The target was a putative Fe-S oxidoreductase from the Cyanophyceae, or possibly one domain of it. Its binding site brought together helices, strands and loops, with nonpolar side chains lying among polar and charged ones. The starting design was a 65-residue minibinder with three helices.

Target sequence: MLELIDQINKIYRAIDQQIEVLQQASGLQCPSGCGKCCENPQVETTVLEVLPLALELVQRDEAEYWLEQAAHANHSGVCIFYQPDHLVAGNGRCGVYAWRPSLCRLFGFASITNKHGQSELAACKIHKQTMPEVLATLPIELAPNFSDYSMQLRNLNPDQSDLLPINTAMAIAINKVGLLRDYQDY

Starting binder sequence: SRRERFREAREEVADEAGGLAESVLHQARFIMIAEGYDDDDDDDDDEEDVEDFVATLRAYIAARQ

Backbone model:
């Protein structure tokens, strides 16, 4: 478990480093306080990708609290860690930013292969609205490819890499890590 | 619903992809969120968007063969 989480975190550091290189070269960045992508109720991830977050929550003695939050949300919908800004609609923050799965790190900064076979940035609506000149001159070769990183993660443990709603994946991950801690405490 | 239609399409393309099936599923989930295909706003242009989505996934498969 701990060695797997260390391997996951190495991949997350590689993602973050590549995004930083892209941002330095292009100026692409999210507006301060933007929560638009976190408001999406359809985010999917894998149990594997949220194991680092689950370990952190168990170590904080917060496992039972977040299992209850996931159950209250019926294991679906908007991520239970999203903290909307009560003063500014559409603004908010991720309460667990450092432990985000791959999609949450890559959204707005990753390339795709378009229908013509060419690489292009999958820019979010906010980037399209606020930074059209940055997008027009963006060095696409510096943008991370989403599937390259997501498949690196899957290859660490395919059995935990089915796509699930984020609140479902999170509840399963917390239970797995929490069970291992209880077993060790014997 | 729009989301169900796109999820069905991604499953169909993944089933046709053979050894790339899992890679297609991961690419598709990213495209659905990035392009807003998973939004249930129910616009009348869904069929054209589904065709573009499938074409994008097939281009992805072709690039990996």
């Amino acid at each position: 478990m701990l060695e797997l989480i260390d391997q996951i975190n190495k991949i997350y550091r590689a993602i973050d480093q590549q995004i930083e290189v892209l941002q330095q070269a292009s100026g692409l960045q999210c507006p301060s306080g933007c929560g638009k992508c976190c408001e999406n109720p359809q985010v999917e991830t894998t149990v594997l990708e949220v194991l680092p977050l689950a370990l952190e929550l168990v170590q904080r003695d917060e496992a039972e609290y977040w299992l209850e939050q996931a159950a209250h949300a019926n294991h679906s919908g908007v991520c239970i860690f999203y903290q909307p800004d009560h003063l500014v609609a559409g603004n908010g923050r991720c309460g667990v930013y450092a432990w985000r799965p791959s999609l949450c790190r890559l959204f707005g900064f990753a390339s795709i292969t378009n229908k013509h076979g060419q690489s292009e940035l999958a820019a979010c609506k906010i980037h399209k609205q606020t930074m059209p000149e940055v997008l027009a001159t963006l060095p696409i070769e510096l943008a991370p490819n989403f599937s390259d990183y997501s498949m690196q993660l899957r290859n660490l443990n395919p059995d935990q890499s089915d796509l699930l709603p984020i609140n479902t994946a999170m509840a399963i991950a917390i239970n797995k890590v929490g069970l291992l801690r209880d077993y060790q405490d014997y | 619903s729009r989301r169900e239609r796109f999820r069905e399409a991604r499953e169909e393309v993944a089933d046709e992809a053979g050894g790339l099936a899992e890679s297609v599923l991961h690419q598709a989930r990213f495209i659905m969120i990035a392009e807003g295909y998973d939004d249930d706003d129910d616009d009348d242009d869904d069929e054209e968007d589904v065709e573009d989505f499938v074409a994008t996934l097939r281009a992805y498969i072709a690039a990996r063969q």

All structures and effects on binding described here were computed, and none was measured. Each round mutated the binder and compared the variant with the baseline, the best design up to that point.

## Round 1: positions 3, 29 and 30

The first variant had histidine in place of Arg3, tryptophan in place of Arg29 and leucine in place of Phe30. Arg3 had hydrogen-bonded to the target's Gln42. On the second helix, Arg29 had paired with the target's Glu49, and Phe30 had lain against its Leu103, Ala110, Ile112, Ala122 and Phe146.

Binding was expected to be weaker than the baseline's. The variant could not be placed reliably on the target, and no single mutation could be blamed.

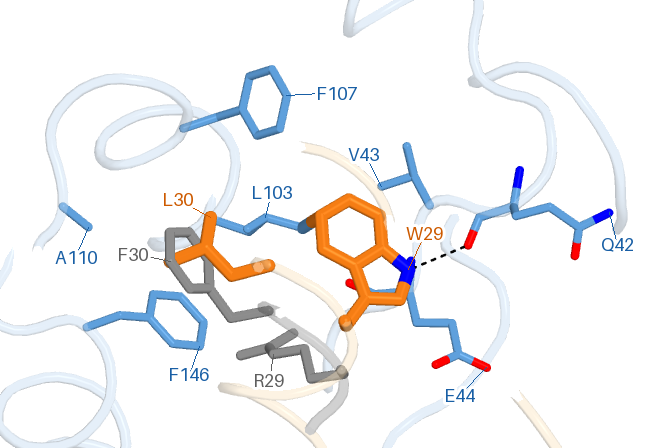
Leucine at binder position 30 and tryptophan at 29 near the target's Glu44, Leu103 and Phe146, with old side chains gray, new ones orange and target residues blue. The close-ups each come from a single predicted structure, whose polar contacts are dashed; only those that persist from model to model count as bonds in the text.

## Round 2: positions 27, 38 and 55

Lysine was put in place of Gln27, glutamate in place of Asp38 and leucine in place of Ala55. The old residues had, respectively, hydrogen-bonded to the target's Ser147, rested on its Gln42 and grazed its Lys115.

Predicted affinity worsened sharply. With no dependable model of the complex, the cause remained open.

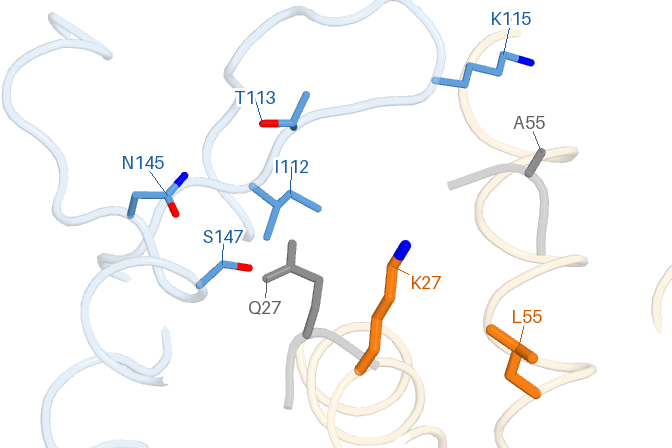
Lysine at binder position 27 and leucine at 55, with the target's Ile112, Lys115 and Ser147.

## Round 3: position 38

Glutamate in place of Asp38 was then tested alone, lengthening the loop residue that touched the target's Gln42.

With this mutation, the binder's predicted hold stayed about the same, and the baseline was retained. Glu38 kept both the charge and the contact, which suggested that round 2 had suffered from its other mutations or from the combination.

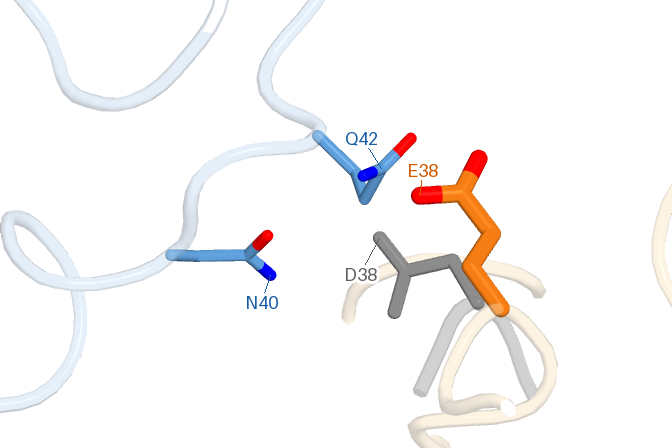
Glutamate at binder position 38, with the target's Asn40 and Gln42.

## Round 4: positions 30, 55 and 59

This round put aspartate in place of Phe30, glutamate in place of Ala55 and leucine in place of Ala59. Phe30 had occupied the target's nonpolar patch, and both alanines had lain by its Lys115.

The variant was predicted to bind far less strongly, and its position on the target was uncertain. Burying a carboxylate among nonpolar groups is costly, so Asp30 was a plausible cause, though it was not isolated.

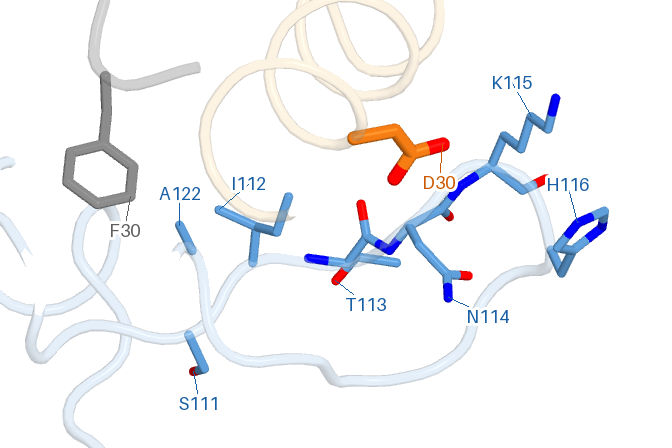
Aspartate at binder position 30, with the variant laid onto the earlier design's pose near the target's Ile112 and Ala122.

## Round 5: position 22

Alanine was introduced in place of Glu22, which had formed a salt bridge with the target's Arg154.

Binding was expected to be on par with the baseline's, and the mutation was not kept. Ala22 still touched Arg154, while the binder's His26 gained contact with the target's Leu163. The salt bridge appeared dispensable, as ion pairs exposed to water often are.

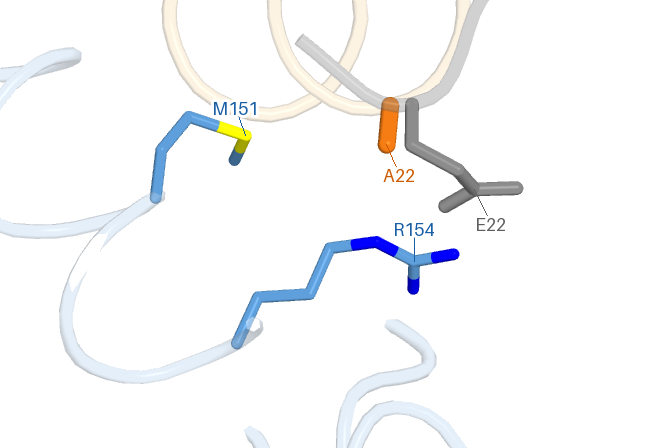
Alanine at binder position 22, with the target's Met151 and Arg154.

## Round 6: positions 3, 22 and 55

The variant carried lysine in place of Arg3, lysine in place of Glu22 and proline in place of Ala55. The old residues had met the target's Gln42, Arg154 and, marginally, Lys115.

Modelled affinity fell steeply, and no trustworthy binding geometry emerged. Lys22 may have repelled Arg154, or proline, lacking a backbone NH, may have disturbed the third helix.

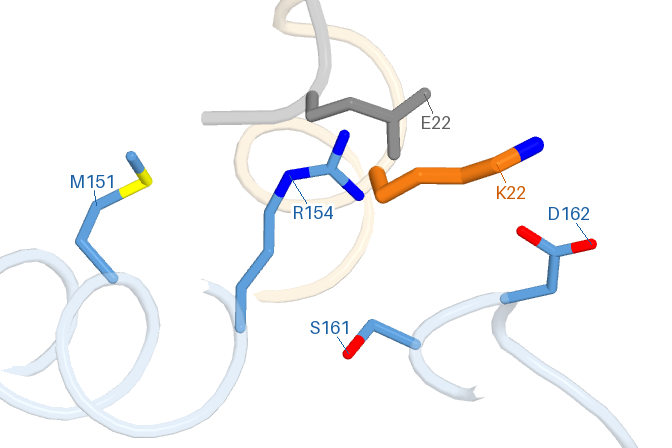
Lysine at binder position 22, with the target's Arg154 and Asp162.

## Round 7: positions 29, 52 and 59

Glutamine was set in place of Arg29, alanine in place of Asp52 and glutamate in place of Ala59. Arg29 had paired with the target's Glu49 and bonded to its Glu44 backbone. Asp52 had paired with the target's Lys115, which Ala59 also touched.

Given these mutations, the predicted grip was about unchanged, so the baseline stood. The binder shifted, Gln29 made only glancing contacts, and Ala52 had no stable partner. Glu59 took over the salt bridge to Lys115, perhaps offsetting the losses.

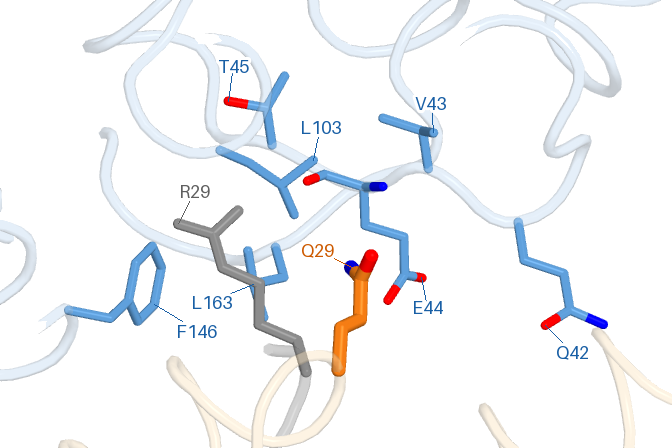
Glutamine at binder position 29, with the target's Gln42, Glu44 and Leu103.

## Round 8: positions 30, 33 and 60

This round placed methionine in place of Phe30, leucine in place of Ile33 and phenylalanine in place of Tyr60. Phe30 had covered the nonpolar patch, Ile33 had touched the target's Leu103 and Phe107, and Tyr60 had hydrogen-bonded to its Ser147.

The variant was predicted to bind much more strongly, and it became the baseline. Met30 lay against the target's Phe107, Ile112, Ala122 and Phe146, Leu33 kept its predecessor's partners, and Phe60 rested on the target's Thr113 and Ser147. The backbone of the binder's Ser23 now bonded to Ser147, although Arg29 lost its salt bridge to the target's Glu49. Flexible methionine may have let the helix settle more closely, but the gain belonged to the set.

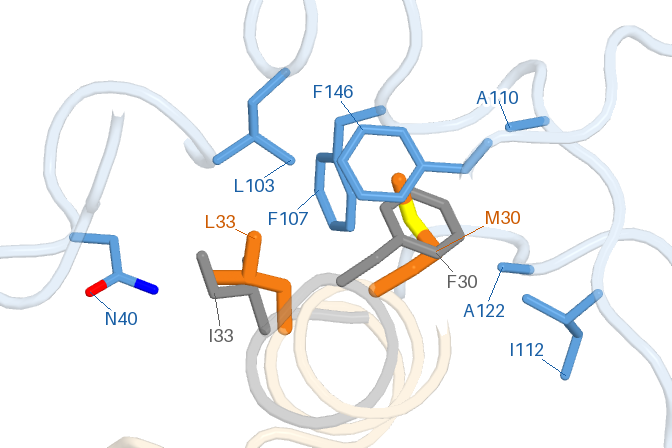
Methionine at binder position 30 and leucine at 33, with the target's Leu103, Phe107, Ile112 and Phe146.

## Round 9: position 60

Tryptophan was tried in place of Phe60, which had lain on the target's Thr113 and Ser147.

Binding was expected to be weaker than the baseline's. Trp60 only brushed Ser147, and the binder's Glu22 lost its packing against the target's Met151 and Arg154. The larger ring apparently fitted poorly and disturbed contacts elsewhere.

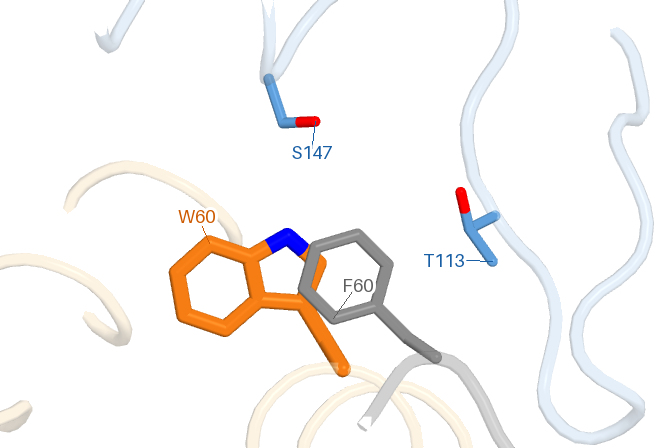
Tryptophan at binder position 60, with the target's Thr113 and Ser147.

## Round 10: position 35

Arginine was put in place of Glu35. The glutamate paired with the target's Lys128 in the baseline, and had lain near its Glu120 in the starting design.

Predicted affinity improved, and the mutation was carried forward. Arg35 formed a salt bridge with Glu120. Since one ion pair replaced another, the likely advantage was a better match to the local charge.

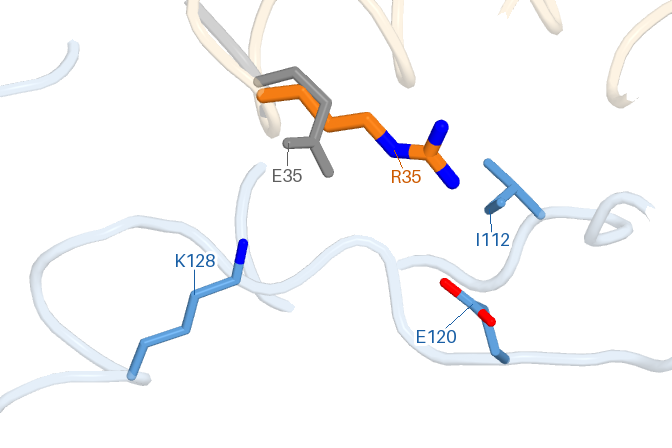
Arginine at binder position 35, with the target's Glu120 and Lys128.

## Round 11: position 23

The variant had glutamate in place of Ser23, whose backbone had hydrogen-bonded to the target's Ser147.

With glutamate present, the binder's hold was predicted to loosen. Glu23 touched the target's Met151, but the backbone bond vanished, and the binder's His26 left the target's Phe146 and Ser147. A small residue probably allowed a closer approach.

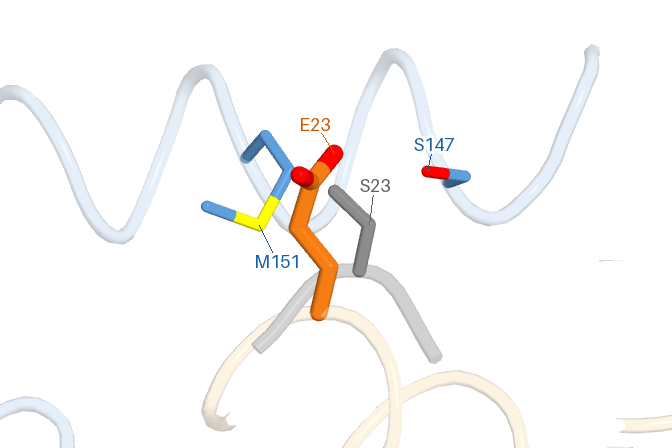
Glutamate at binder position 23, with the target's Ser147 and Met151.

## Round 12: positions 10, 22 and 59

Isoleucine was introduced in place of Arg10, proline in place of Glu22 and arginine in place of Ala59. Arg10 had skimmed the target's Glu44, Glu22 had rested on its Met151 and Arg154, and Ala59 on its Lys115.

The variant was computed to bind far less strongly. The binder moved, Ile10 had no lasting contact, and Pro22 scarcely reached Arg154. Arg59 spread across the target's Lys115, His116 and Gly117. Either proline in the second helix or a positive charge beside Lys115 could have contributed.

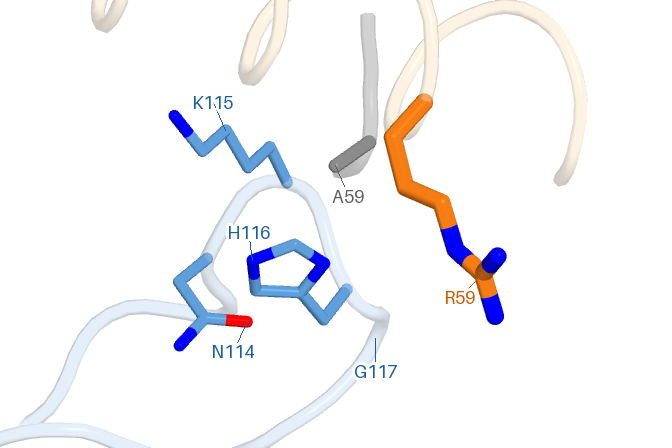
Arginine at binder position 59, with the target's Lys115, His116 and Gly117.

## Round 13: positions 26, 30 and 56

This round put arginine in place of His26, phenylalanine in place of Met30 and serine in place of Thr56. His26 had touched the target's Phe146, Ser147 and Ser150, Met30 its nonpolar patch, and Thr56 its Asn114 and Lys115.

Binding was expected to be weaker than the baseline's. Phe30 covered the patch broadly, and Ser56 bonded to the backbone of the target's Thr113. Arg26 bonded to the target's Ser161 backbone but lay close to its Arg154. That repulsion may have outweighed the new contacts, although the mutations were not separated.

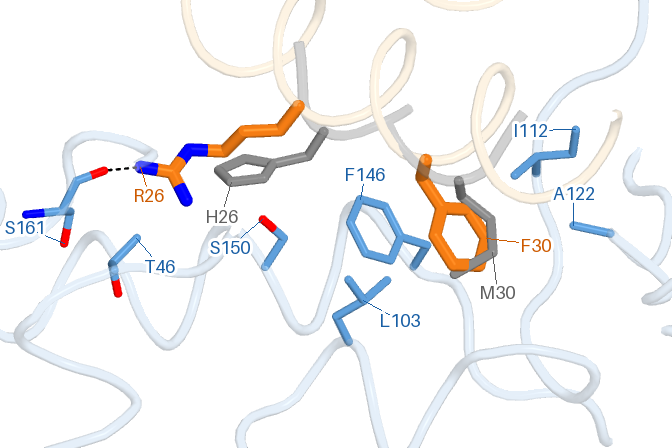
Phenylalanine at binder position 30 and arginine at 26, with the target's Leu103, Phe146, Ser150 and Ser161.

## Round 14: positions 27, 29 and 39

The variant carried leucine in place of Gln27, histidine in place of Arg29 and glutamate in place of Asp39. Gln27 had touched the target's Ile112 and bonded to its Thr113 backbone. Arg29 had bonded to the target's Glu44 backbone and lain on its Phe146 and Leu163. Asp39 had lacked a stable partner.

Modelled affinity improved, and all three mutations entered the baseline. Leu27 offered Ile112 a nonpolar surface. His29 kept the backbone bond while fitting against the target's Val43, Glu44 and Leu163, and Glu39 paired with its Lys125. Better packing was a plausible, though unproven, explanation.

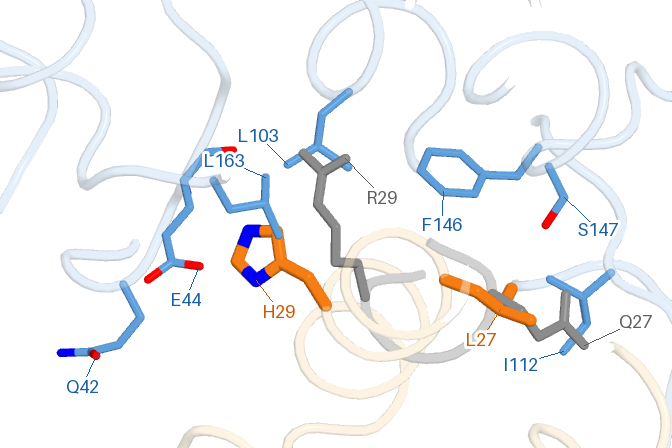
Histidine at binder position 29 and leucine at 27, with the target's Glu44, Ile112 and Leu163.

## Round 15: position 39

Glutamine was set in place of Glu39, the loop residue paired with the target's Lys125.

With glutamine present, the predicted hold was about the same, and Glu39 stayed. The salt bridge disappeared at no evident cost, suggesting that the previous round's gain owed more to positions 27 and 29.

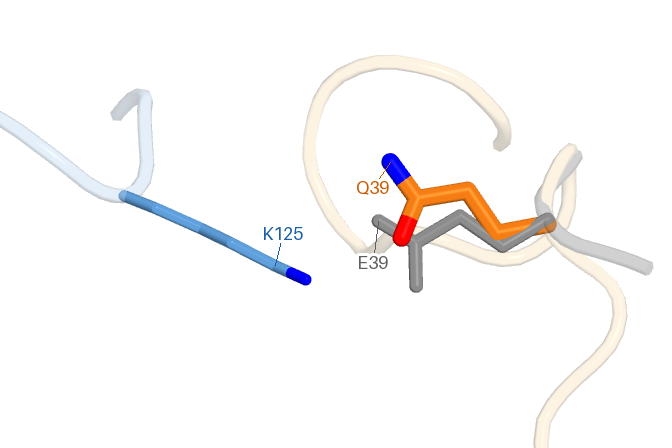
Glutamine at binder position 39, with the target's Lys125.

## Round 16: positions 22, 27 and 33

Alanine was put in place of Glu22, phenylalanine in place of Leu27 and valine in place of Leu33. Glu22 had touched the target's Arg154, Leu27 its Ile112, and Leu33 its Gln42, Leu103 and Phe107.

The variant was predicted to bind less strongly. Ala22 grazed Arg154, Phe27 stayed on Ile112, and the shorter Val33 reached only Phe107. The binder's Arg64 also lost its salt bridge to the target's Asp148. Because Ala22 had been tolerated on an earlier baseline, suspicion fell mainly on the other two mutations.

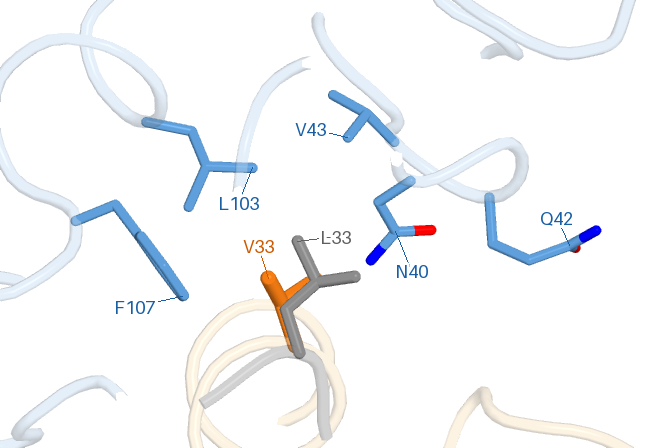
Valine at binder position 33, with the target's Gln42, Leu103 and Phe107.

## Round 17: position 30

Serine was tried in place of Met30, which now lay against the target's Leu103, Phe107 and Phe146.

Binding was expected to be weaker than the baseline's. Ser30 retained only Phe146, and the binder's Arg64 again parted from the target's Asp148. The small polar side chain probably left the nonpolar patch poorly filled.

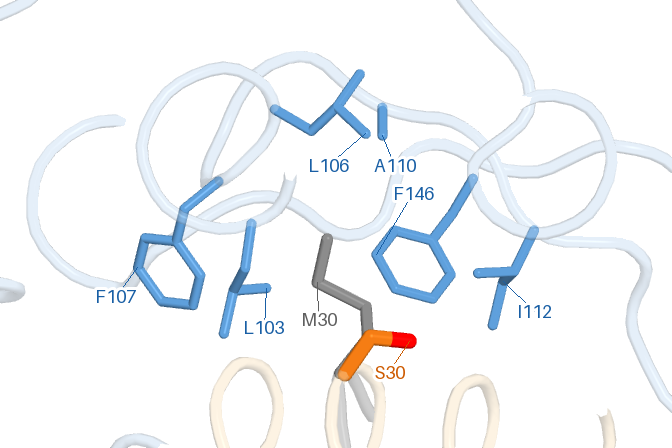
Serine at binder position 30, with the target's Leu103, Phe107 and Phe146.

## Round 18: position 38

Glutamate in place of Asp38 was tested on the current baseline, where the aspartate hydrogen-bonded to the target's Asn40 and touched its Gln42.

Predicted affinity was roughly maintained, and Asp38 remained. Glu38 kept only the Gln42 contact, while the binder's Leu33 left the target's Leu103 and Glu39 lost its salt bridge. These contacts did not explain the unchanged outcome, unless each contributed little.

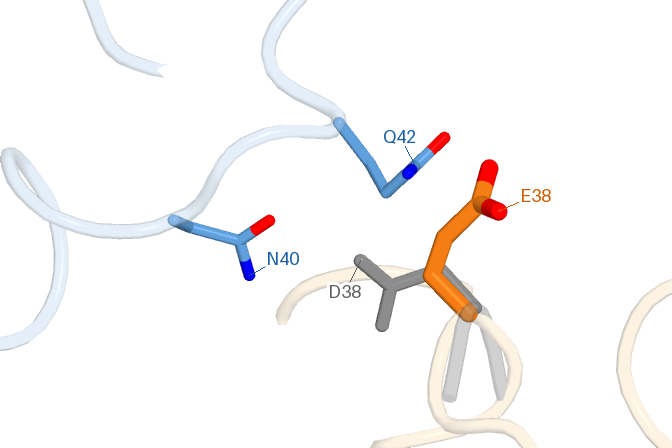
Glutamate at binder position 38, beside the target's Asn40 and Gln42.

## What the target favored

The best design was that of round 14, which also retained the mutations of rounds 8 and 10. It was predicted to bind far more strongly than the starting design, with a confidently modelled interface.

Final binder sequence: SRRERFREAREEVADEAGGLAESVLHLAHMIMLARGYDEDDDDDDDEEDVEDFVATLRAFIAARQ

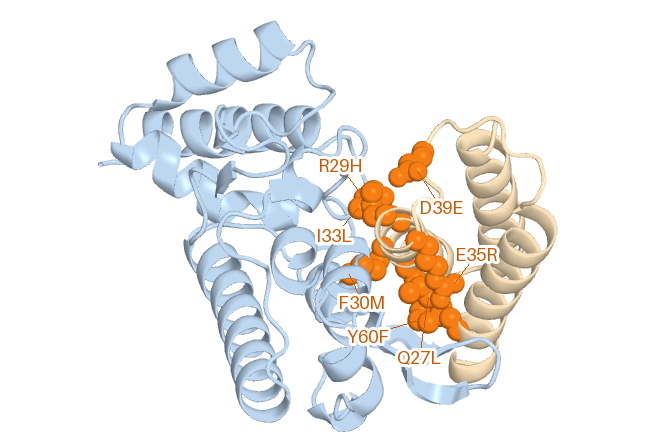
The final complex, with the target pale blue, the binder pale orange and side chains that differ from the start as orange spheres.

The predictions favored a second helix that presented nonpolar side chains to the target's Leu103, Phe107, Ile112 and Phe146. Methionine at binder position 30 and leucines at 27 and 33 served this purpose, supported by Ile31 and Ala34. Beside them, His26 and His29 combined packing with hydrogen bonds to the target's backbone. Single mutations supported a positive charge at 35 facing the target's Glu120, a small residue at 23, and phenylalanine over tryptophan at 60.

Other polar contacts seemed less demanding, since the salt bridges from binder positions 22 and 39 were expendable and position 38 accepted either acid. The third helix also held the target's Lys115 and Asp148 through Asp52 and Arg64, though neither pair was tested alone. The predictions argued against a small polar residue at 30. With less certainty, because these mutations came in groups, they also disfavored helical prolines, a shorter side chain at 33, and positive charges beside the target's Arg154 or Lys115.